The target is a STAS-like domain-containing protein from Shewanella, and the sequence here may cover just one domain of it. The binding site spans the N-terminal segment, neighbouring strands and loops, and helices bearing lysines and hydrophobic side chains.

Target sequence: METSLISLPREFHTLATRKSGASARNVLLNRLAHQESVILDFEESSVSPSFADELIGLVAKELGFDSFKKRVKLVNVSPSTKSILMHVIKKRVAE

The binder is an antibody Fv, starting from these chains: VH: EVQLVQSGAEVKKPGASVKVSCKASGYTDTRYSIHWVRQAPGQGLEWMGRIDINEGATNYAQKFQGRVTMTRDTSISTAYMELSRLRSDDTAVYYCARHPKGYWGQGTLVTVSS VL: QSVLTQPPSVSEAPRQRVTISCSGSSSNIEGNPVHWYQQLPGKAPKLLIYYDNRRPAGVSDRFSGSKSGTSASLAISGLQSEDEADYYCAAEDFFEFKMVFGGGTKLTVL

Predicted starting complex, target first:
């Protein structure tokens, strides 16, 4: 059984809004309910901080950082997007 | 069909530099990274670094830090790898690859001899 | 010496199954996506497996990947003479934007 893959720019109309981030989070959490790990493919697309916070920040908070690292694999992340992702993870995990 | 086409073979003397090009064709997606990987004769694959095409950001393997420069020209969909202060153990086939799509260039033989 | 350790060679008879191992650490194999490449003599590498166990379009289901802890494996079933090649594992670190290859395994089909 292949690893579950979510291609963010192909599966969501925008990566720039909190609403779209919440929709992506619901898809991710549903996959994690049935799969040990899920790959999120950014395809080097830009994301807004609000999208990143809803999808990545909140899921990292919910799972805890150690479980998040094991279960959610972030691939094809541009350098500027990585900076945003690290910020939202750090913020939410510290809460 | 998607292709990565590299510049032709080069023969260089020790101390010189070489610049290998890698042109992406056959697709319209511009959001990707190009990795450079070399293979010395009879040896395995060695990762040299990568360049993010949209942002131009680079990350180099420590072994090549200070000798390698990766650039791109988005107007012609071409990435470049320049290796300076060549020595004989830099003789290798140099590949570009777009990852994770699995597209590899055909390879460029660079021979360094006095 | 490679950070990812592969056996230098493996061999098996036609139509049988072979497994090629790739041993690493928590900082590469366990924490990062693993890829596998086939390199036929004189050719560029070809992607066989990516993201631990996914196959690109056009790659036979005779090839499969798996990962457990700090180890990854490539399995090839129904061995054919055209499978004779060098096989490389690789791990990609998305936090450091780095990639590392295993030393390669030469497969011989007897």
């Amino acid at each position: 059984m292949e690893t579950s893959l979510i291609s963010l720019p192909r599966e969501f109309h925008t990566l720039a809004t909190r609403k779209s981030g919440a929709s992506a989070r619901n898809v991710l959490l549903n996959r994690l309910a049935h799969q040990e790990s899920v790959i999120l493919d950014f395809e080097e697309s830009s994301v807004s901080p609000s999208f990143a916070d809803e999808l990545i920040g909140l899921v990292a908070k919910e799972l805890g950082f150690d479980s998040f690292k094991k279960r959610v694999k972030l691939v094809n992340v541009s350098p500027s997007t990585k900076s945003i992702l690290m910020h939202v993870i750090k913020k939410r995990v510290a809460e | 069909e998607v292709q990565l086409v590299q510049s032709g073979a080069e023969v260089k003397k020790p101390g010189a530099s070489v610049k290998v090009s890698c042109k992406a064709s056959g697709y319209t997606d511009t959001r990707y990274s190009i990795h450079w990987v070399r293979q010395a004769p009879g040896q395995g694959l060695e990762w040299m670094g990568r360049i993010d095409i949209n942002e131009g950001a680079t990350n180099y393997a420590q072994k090549f830090q200070g000798r390698v420069t990766m650039t791109r020209d988005t107007s012609i969909s071409t990435a470049y790898m320049e290796l300076s202060r060549l020595r004989s153990d830099d003789t290798a086939v140099y590949y570009c690859a777009r990852h994770p799509k699995g597209y590899w260039g055909q390879g460029t033989l660079v021979t360094v001899s006095s | 010496q490679s950070v990812l350790t592969q056996p230098p060679s493996v061999s098996e008879a036609p139509r049988q199954r072979v497994t090629i191992s790739c041993s690493g650490s928590s900082s590469n194999i366990e924490g990062n996506p693993v890829h596998w490449y086939q390199q036929l003599p004189g050719k560029a590498p070809k992607l066989l497996i990516y993201y631990d166990n996914r196959r690109p379009a056009g790659v036979s289901d005779r090839f499969s990947g798996s990962k457990s802890g700090t180890s990854a494996s490539l399995a090839i079933s129904g061995l054919q003479s055209e499978d004779e090649a060098d096989y490389y594992c690789a791990a990609e670190d998305f936090f450091e934007f780095k990639m590392v290859f295993g030393g390669g395994t030469k497969l011989t089909v007897l």

Heavy-chain residues are marked H: and light-chain residues L:, while target residues have no prefix. Numbering runs sequentially along each chain, without an antibody numbering scheme. All structures and outcomes here are computed, and none has been measured. Each variant is made from the incumbent, the best design so far, and replaces it only if predicted to be better.

What happens on changing H:Arg50 to Gly? This CDR-H2 arginine only grazes the target's Glu44.

Result: A large predicted loss, with no reliable binding pose. So faint a contact hardly explains it, though the arginine may support the loop or offer favorable charge near Glu44.

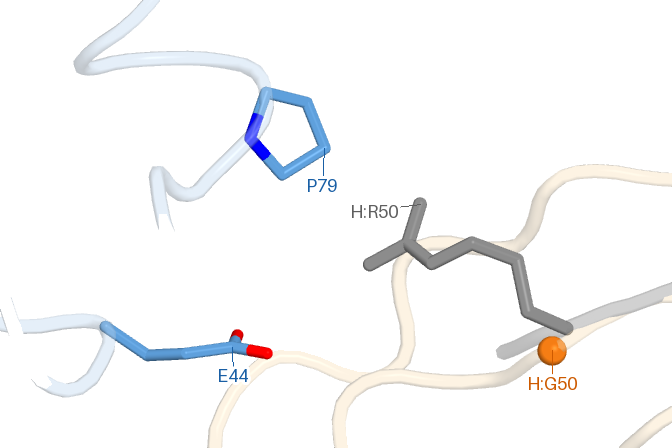
H:Arg50 to Gly, overlaid on the incumbent's pose near Glu44 and Pro79, with the old side chain gray, the new orange and target residues blue. These views use one predicted model apiece and draw its polar contacts as dashes; a bond that most other predictions lack is treated as absent in the text.

In CDR-H1, H:Tyr32 also makes only marginal contact with Glu44. How does H:Tyr32 to Val fare?

Result: The modelled interface deteriorates severely, and the antibody can no longer be placed with confidence. The ring may help shape its loop, a role that target contacts would not reveal.

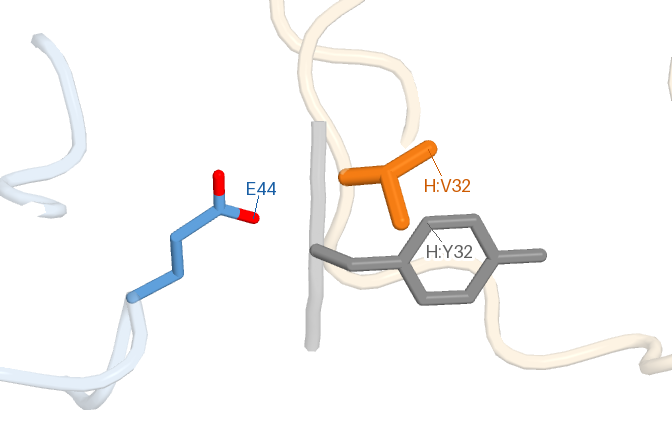
H:Tyr32 to Val, shown with Glu44.

What follows from H:Glu55 to Arg together with L:Arg55 to Gly? The CDR-H2 glutamate hydrogen-bonds to Ser78 and Ser80, including the Ser80 backbone, and rests against Pro79 and Ser80. The CDR-L2 arginine just brushes Glu2.

Result: Predicted affinity is far lower, and the pose is uncertain. Arginine cannot accept hydrogen bonds as a carboxylate does, which makes the heavy-chain substitution the likelier cause, but the two are not separated.

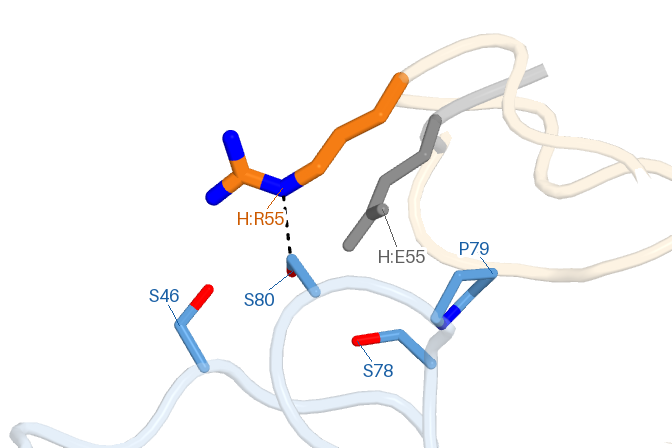
H:Glu55 to Arg beside Ser46, Ser78, Pro79 and Ser80.

How does the design respond to H:Glu55 to Pro with H:Ala57 to Val? The glutamate holds the two serines, and the nearby alanine lies against Pro79.

Result: The pair is predicted to be very damaging, leaving no dependable pose. Proline lacks the carboxylate and constrains the backbone, either of which could matter. The valine's share cannot be judged from this variant.

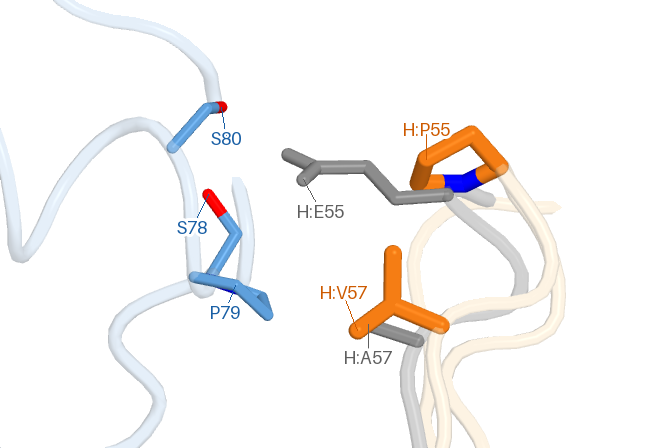
H:Glu55 to Pro and H:Ala57 to Val, overlaid on the incumbent's pose at Ser78, Pro79 and Ser80.

What if H:Ala57 to Val is paired with H:Asp52 to Asn? Both original CDR-H2 residues touch Pro79, and the aspartate also sits close to Glu44.

Result: A predicted gain, and both substitutions enter the incumbent. H:Asn52 hydrogen-bonds to Glu44, and both new residues keep contact with Pro79. Trading charge repulsion for a hydrogen bond is a plausible reason, although the valine may contribute too.

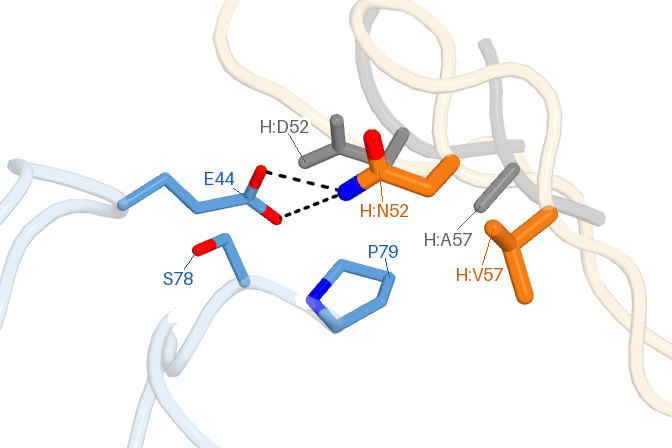
H:Asp52 to Asn and H:Ala57 to Val with Glu44, Ser78 and Pro79.

What does H:Glu55 to Ile do on its own? The glutamate still packs against Pro79 and bonds to Ser78 and Ser80.

Result: Predicted affinity is much lower, with no trustworthy pose. Isoleucine offers a greasy surface but no side-chain hydrogen bonds. Together with the arginine and proline variants, this suggests that the serines need an acceptor here.

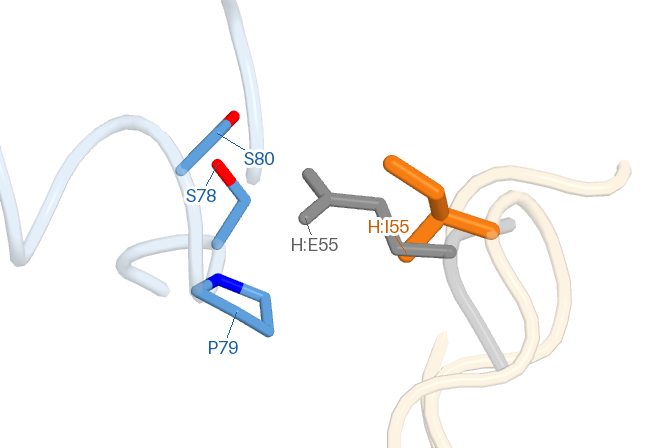
H:Glu55 to Ile, overlaid on the incumbent's pose at Ser78, Pro79 and Ser80.

What is the effect of L:Glu30 to Ser with L:Phe94 to Val? The CDR-L1 glutamate makes a backbone hydrogen bond with Lys73. The CDR-L3 phenylalanine packs among Leu74, Val77, Lys82, Leu85 and Met86, with a backbone bond to Lys82.

Result: A predicted loss. The serine barely reaches Lys73, and the valine only skims Leu74 and Val75. L:Gly31 and L:Pro33 also lose hold of Lys73. Underfilling the hydrophobic patch and removing an acid near a lysine could both be responsible.

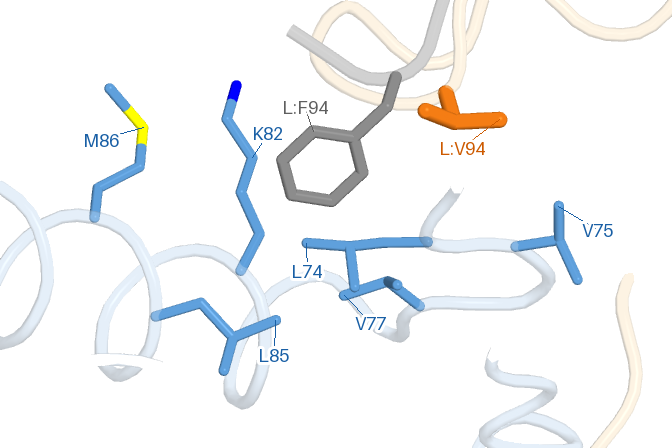
L:Phe94 to Val among Leu74, Val75, Val77, Lys82, Leu85 and Met86.

What comes of H:Asn52 to Asp with H:Asn54 to Ser? The first asparagine bonds to Glu44 and touches Pro79, while the second has no consistent target contact.

Result: The modelled interface deteriorates. H:Asp52 again puts negative charge beside Glu44, H:Glu55 loses its bond to Ser78, and H:Ser54 finds no steady partner. Since H:Val57 is still present, this points to the value of the amide at H:52, though an indirect effect of the serine remains possible.

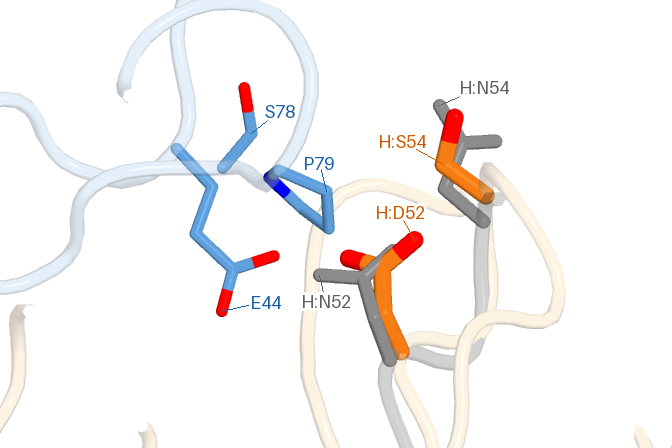
H:Asn52 to Asp and H:Asn54 to Ser near Glu44, Ser78 and Pro79.

How do H:Asn52 to Leu and L:Phe95 to Tyr fare together? The asparagine contacts Glu44 and Pro79. The CDR-L3 phenylalanine lies against Phe65, Lys69 and Met86 and makes a backbone bond to Lys82.

Result: A large predicted loss, with no convincing placement of the antibody. Leucine cannot donate a hydrogen bond to Glu44, and tyrosine may push a hydroxyl into largely nonpolar surroundings. Either could be the cause.

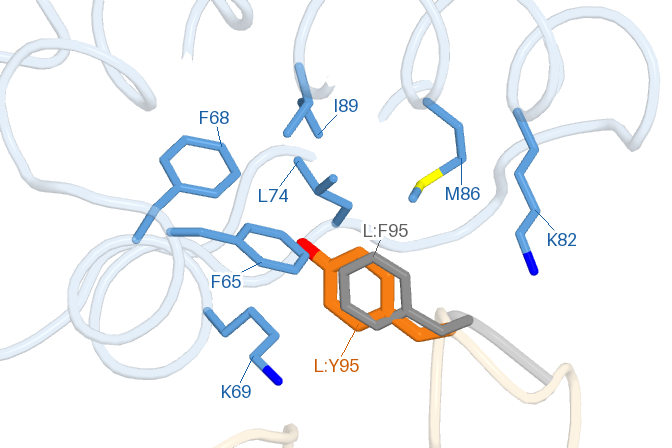
L:Phe95 to Tyr among Phe65, Phe68, Lys69, Leu74, Lys82, Met86 and Ile89.

In CDR-L1, L:Gly31 hydrogen-bonds to Lys73 through its backbone. What does L:Gly31 to Asp do?

Result: The substitution is predicted to be advantageous and is carried forward. The aspartate keeps the backbone bond and adds a salt bridge to Lys70, while L:Phe94 shifts toward Val75 and Asn76. An acid probably suits this spot because Lys69, Lys70 and Lys73 make it positively charged.

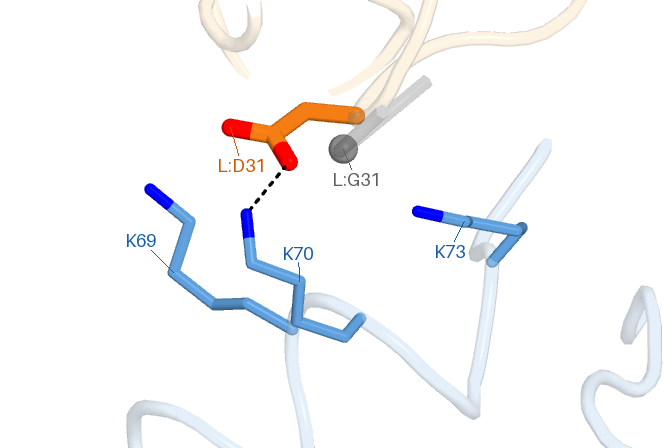
L:Gly31 to Asp beside Lys69, Lys70 and Lys73.

What about L:Phe97 to Leu, in CDR-L3, where the ring rests on Pro79 and Lys82?

Result: It is predicted to be tolerated, with no clear change, so the incumbent stands. Leucine keeps the Lys82 contact and gives up Pro79. The aromatic ring appears dispensable here.

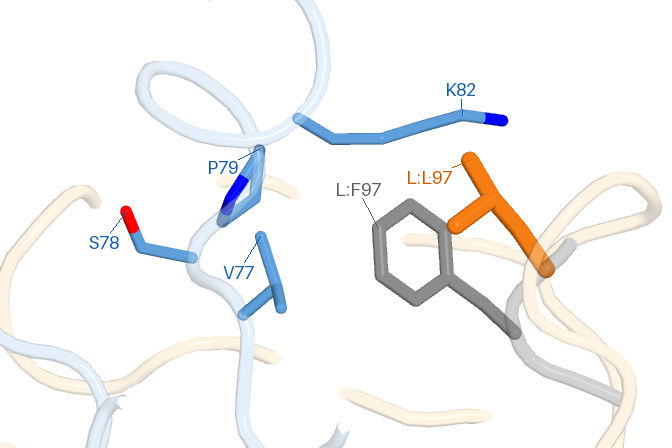
L:Phe97 to Leu with Val77, Ser78, Pro79 and Lys82.

In CDR-L2, L:Asn53 touches Glu2 and hydrogen-bonds to the Met1 backbone and to both backbone and side chain of Thr3. How does L:Asn53 to Tyr compare?

Result: Predicted affinity is lower. Tyrosine lies along Met1, Glu2 and Thr3 and keeps the Met1 bond, but the Thr3 bonds disappear, as does the salt bridge from L:Arg54 to Glu2. Added bulk seems a poor exchange for those polar contacts.

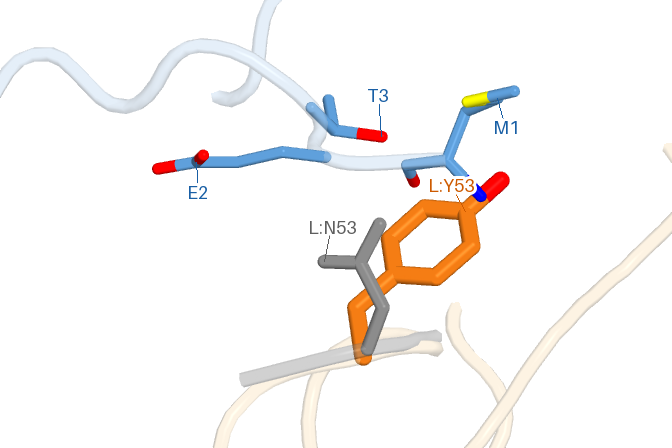
L:Asn53 to Tyr against Met1, Glu2 and Thr3.

What results from L:Tyr51 to Val with L:Phe94 to Met? The CDR-L2 tyrosine covers Leu5, Ile39 and Val75 and hydrogen-bonds to Asn76. In this incumbent, the phenylalanine touches Val75 and Asn76.

Result: The modelled interface deteriorates sharply. Methionine preserves the phenylalanine's contacts, whereas valine reaches only Ile39. That casts suspicion on the loss of the tyrosine, without clearing the methionine.

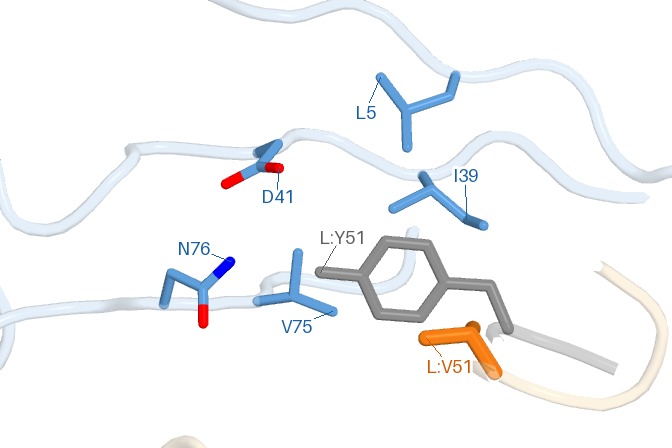
L:Tyr51 to Val with Leu5, Ile39, Asp41, Val75 and Asn76.

What happens with L:Tyr51 to Thr alone, at the same meeting point of Leu5, Ile39, Val75 and Asn76?

Result: A large predicted loss. Threonine touches only Ile39, and a new salt bridge from L:Asp31 to Lys69 does not make up the difference. Although it has a hydroxyl, threonine is probably too short to reach Asn76 or cover the hydrophobic strand residues.

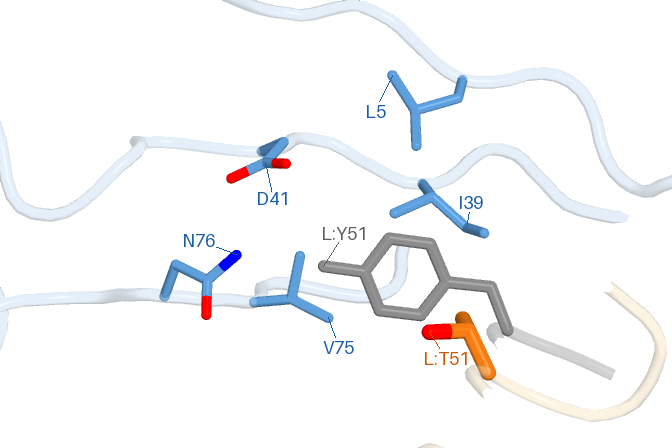
L:Tyr51 to Thr with Leu5, Ile39, Asp41, Val75 and Asn76.

How does L:Phe97 to Thr fare, replacing the ring that lies against Pro79 and Lys82?

Result: The modelled interface improves, and this variant becomes the incumbent. Threonine hydrogen-bonds to Lys82, and CDR-L1 gains packing against Lys69, Lys70 and Lys73, although H:Arg31 and H:Ser33 lose their bonds to Ser45 and Glu44, respectively. Given that leucine made little difference, the benefit probably comes from offering the lysine a polar partner.

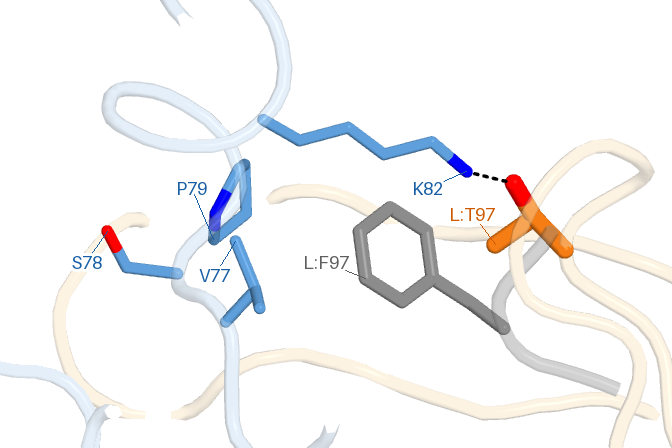
L:Phe97 to Thr with Val77, Ser78, Pro79 and Lys82.

What follows from L:Phe94 to Asn with L:Phe95 to Leu? The first ring now packs on Leu74, Val77 and Lys82, with a backbone bond to Lys82. The second meets Phe65, Lys69, Met86 and Ile89.

Result: The pair is predicted to be severely damaging, and no well-defined pose emerges. Removing both rings likely leaves the hydrophobic surface poorly covered, but the cost cannot be divided between them.

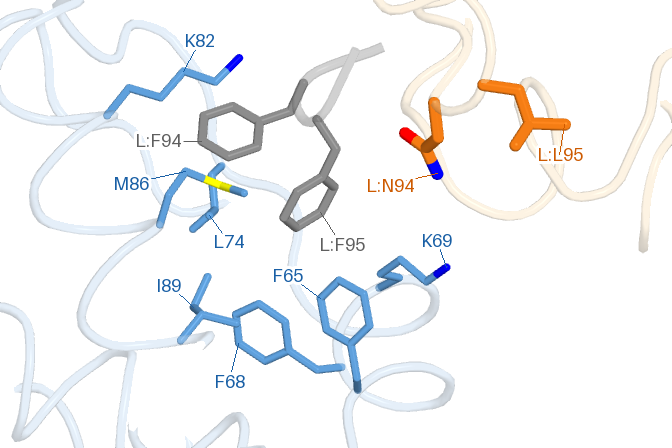
L:Phe94 to Asn and L:Phe95 to Leu, overlaid on the incumbent's pose among Phe65, Phe68, Lys69, Leu74, Lys82, Met86 and Ile89.

What does L:Tyr51 to Ile do? Here the tyrosine packs on Leu5, Ile39 and Val75, bonds to Asn76 and makes a backbone bond with Thr3.

Result: Predicted affinity is far lower. Isoleucine retains Ile39 and Val75 but loses Leu5 and the hydrogen bonds. As with valine and threonine, a short branched side chain seems unable to match tyrosine's combination of reach, flat surface and polar tip.

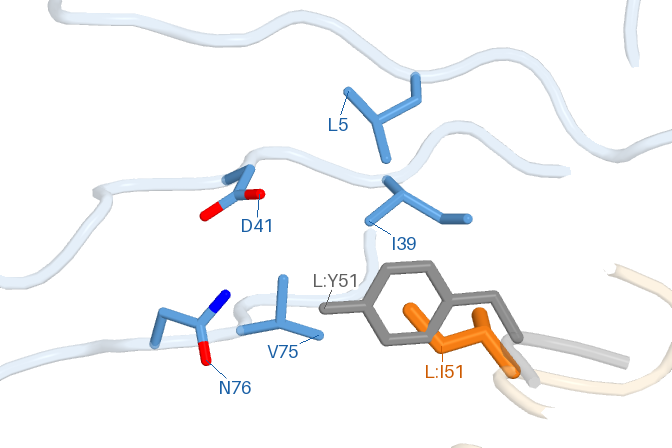
L:Tyr51 to Ile with Leu5, Ile39, Asp41, Val75 and Asn76.

In CDR-H1, H:Arg31 lies against Glu44. What is the effect of H:Arg31 to Glu?

Result: A large predicted loss, with the binding pose left in doubt. The substitution would set an acid beside Glu44 and near Glu43, so repulsion is a likely explanation.

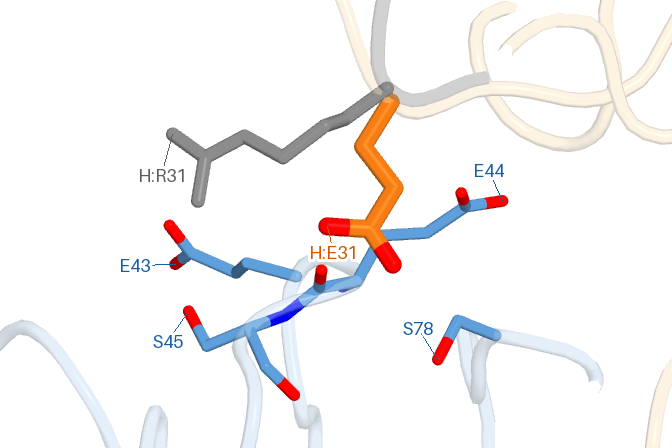
H:Arg31 to Glu, overlaid on the incumbent's pose near Glu43, Glu44, Ser45 and Ser78.

The best design overall carries H:Asp52 to Asn, H:Ala57 to Val, L:Gly31 to Asp and L:Phe97 to Thr. It shows a large predicted gain over the start, with a confidently modelled interface.

Final sequences: VH: EVQLVQSGAEVKKPGASVKVSCKASGYTDTRYSIHWVRQAPGQGLEWMGRININEGVTNYAQKFQGRVTMTRDTSISTAYMELSRLRSDDTAVYYCARHPKGYWGQGTLVTVSS VL: QSVLTQPPSVSEAPRQRVTISCSGSSSNIEDNPVHWYQQLPGKAPKLLIYYDNRRPAGVSDRFSGSKSGTSASLAISGLQSEDEADYYCAAEDFFETKMVFGGGTKLTVL

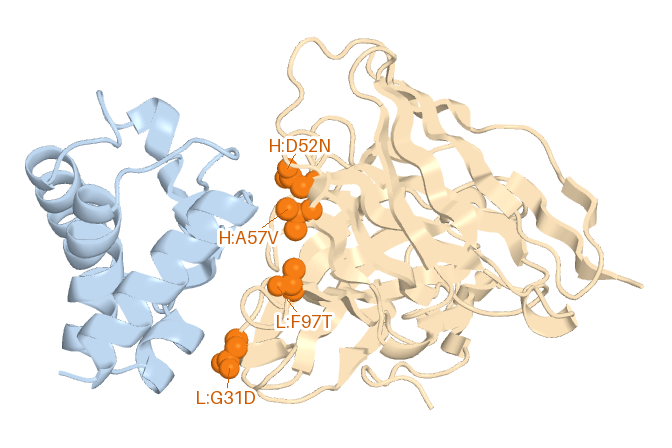
The final complex, with the target pale blue, the binder pale orange and side chains that differ from the start as orange spheres.

For this target, the predictions favor aromatic packing framed by well-matched polar groups. L:Tyr51 spans Leu5, Ile39 and Val75 while bonding to Asn76. L:Phe94 and L:Phe95 cover the surface around Leu74, Phe65, Met86 and Ile89, although the evidence for those two rings comes only from paired substitutions. Ser78 and Ser80 are best served by the carboxylate of H:Glu55, and the N-terminus by L:Asn53 and L:Arg54.

Near Glu44, the predictions favor a neutral hydrogen-bond donor at H:52 and arginine at H:31. Near the lysines, they favor a small hydroxyl-bearing residue at L:97 and an acid at L:31, even though its Lys70 salt bridge is absent from the final model. They argue against acids facing Glu44, short branched residues at L:51, bulk at L:53 and losing the carboxylate at H:55. They also discourage trimming H:Arg50 or H:Tyr32, which appear to matter far more than their faint target contacts suggest.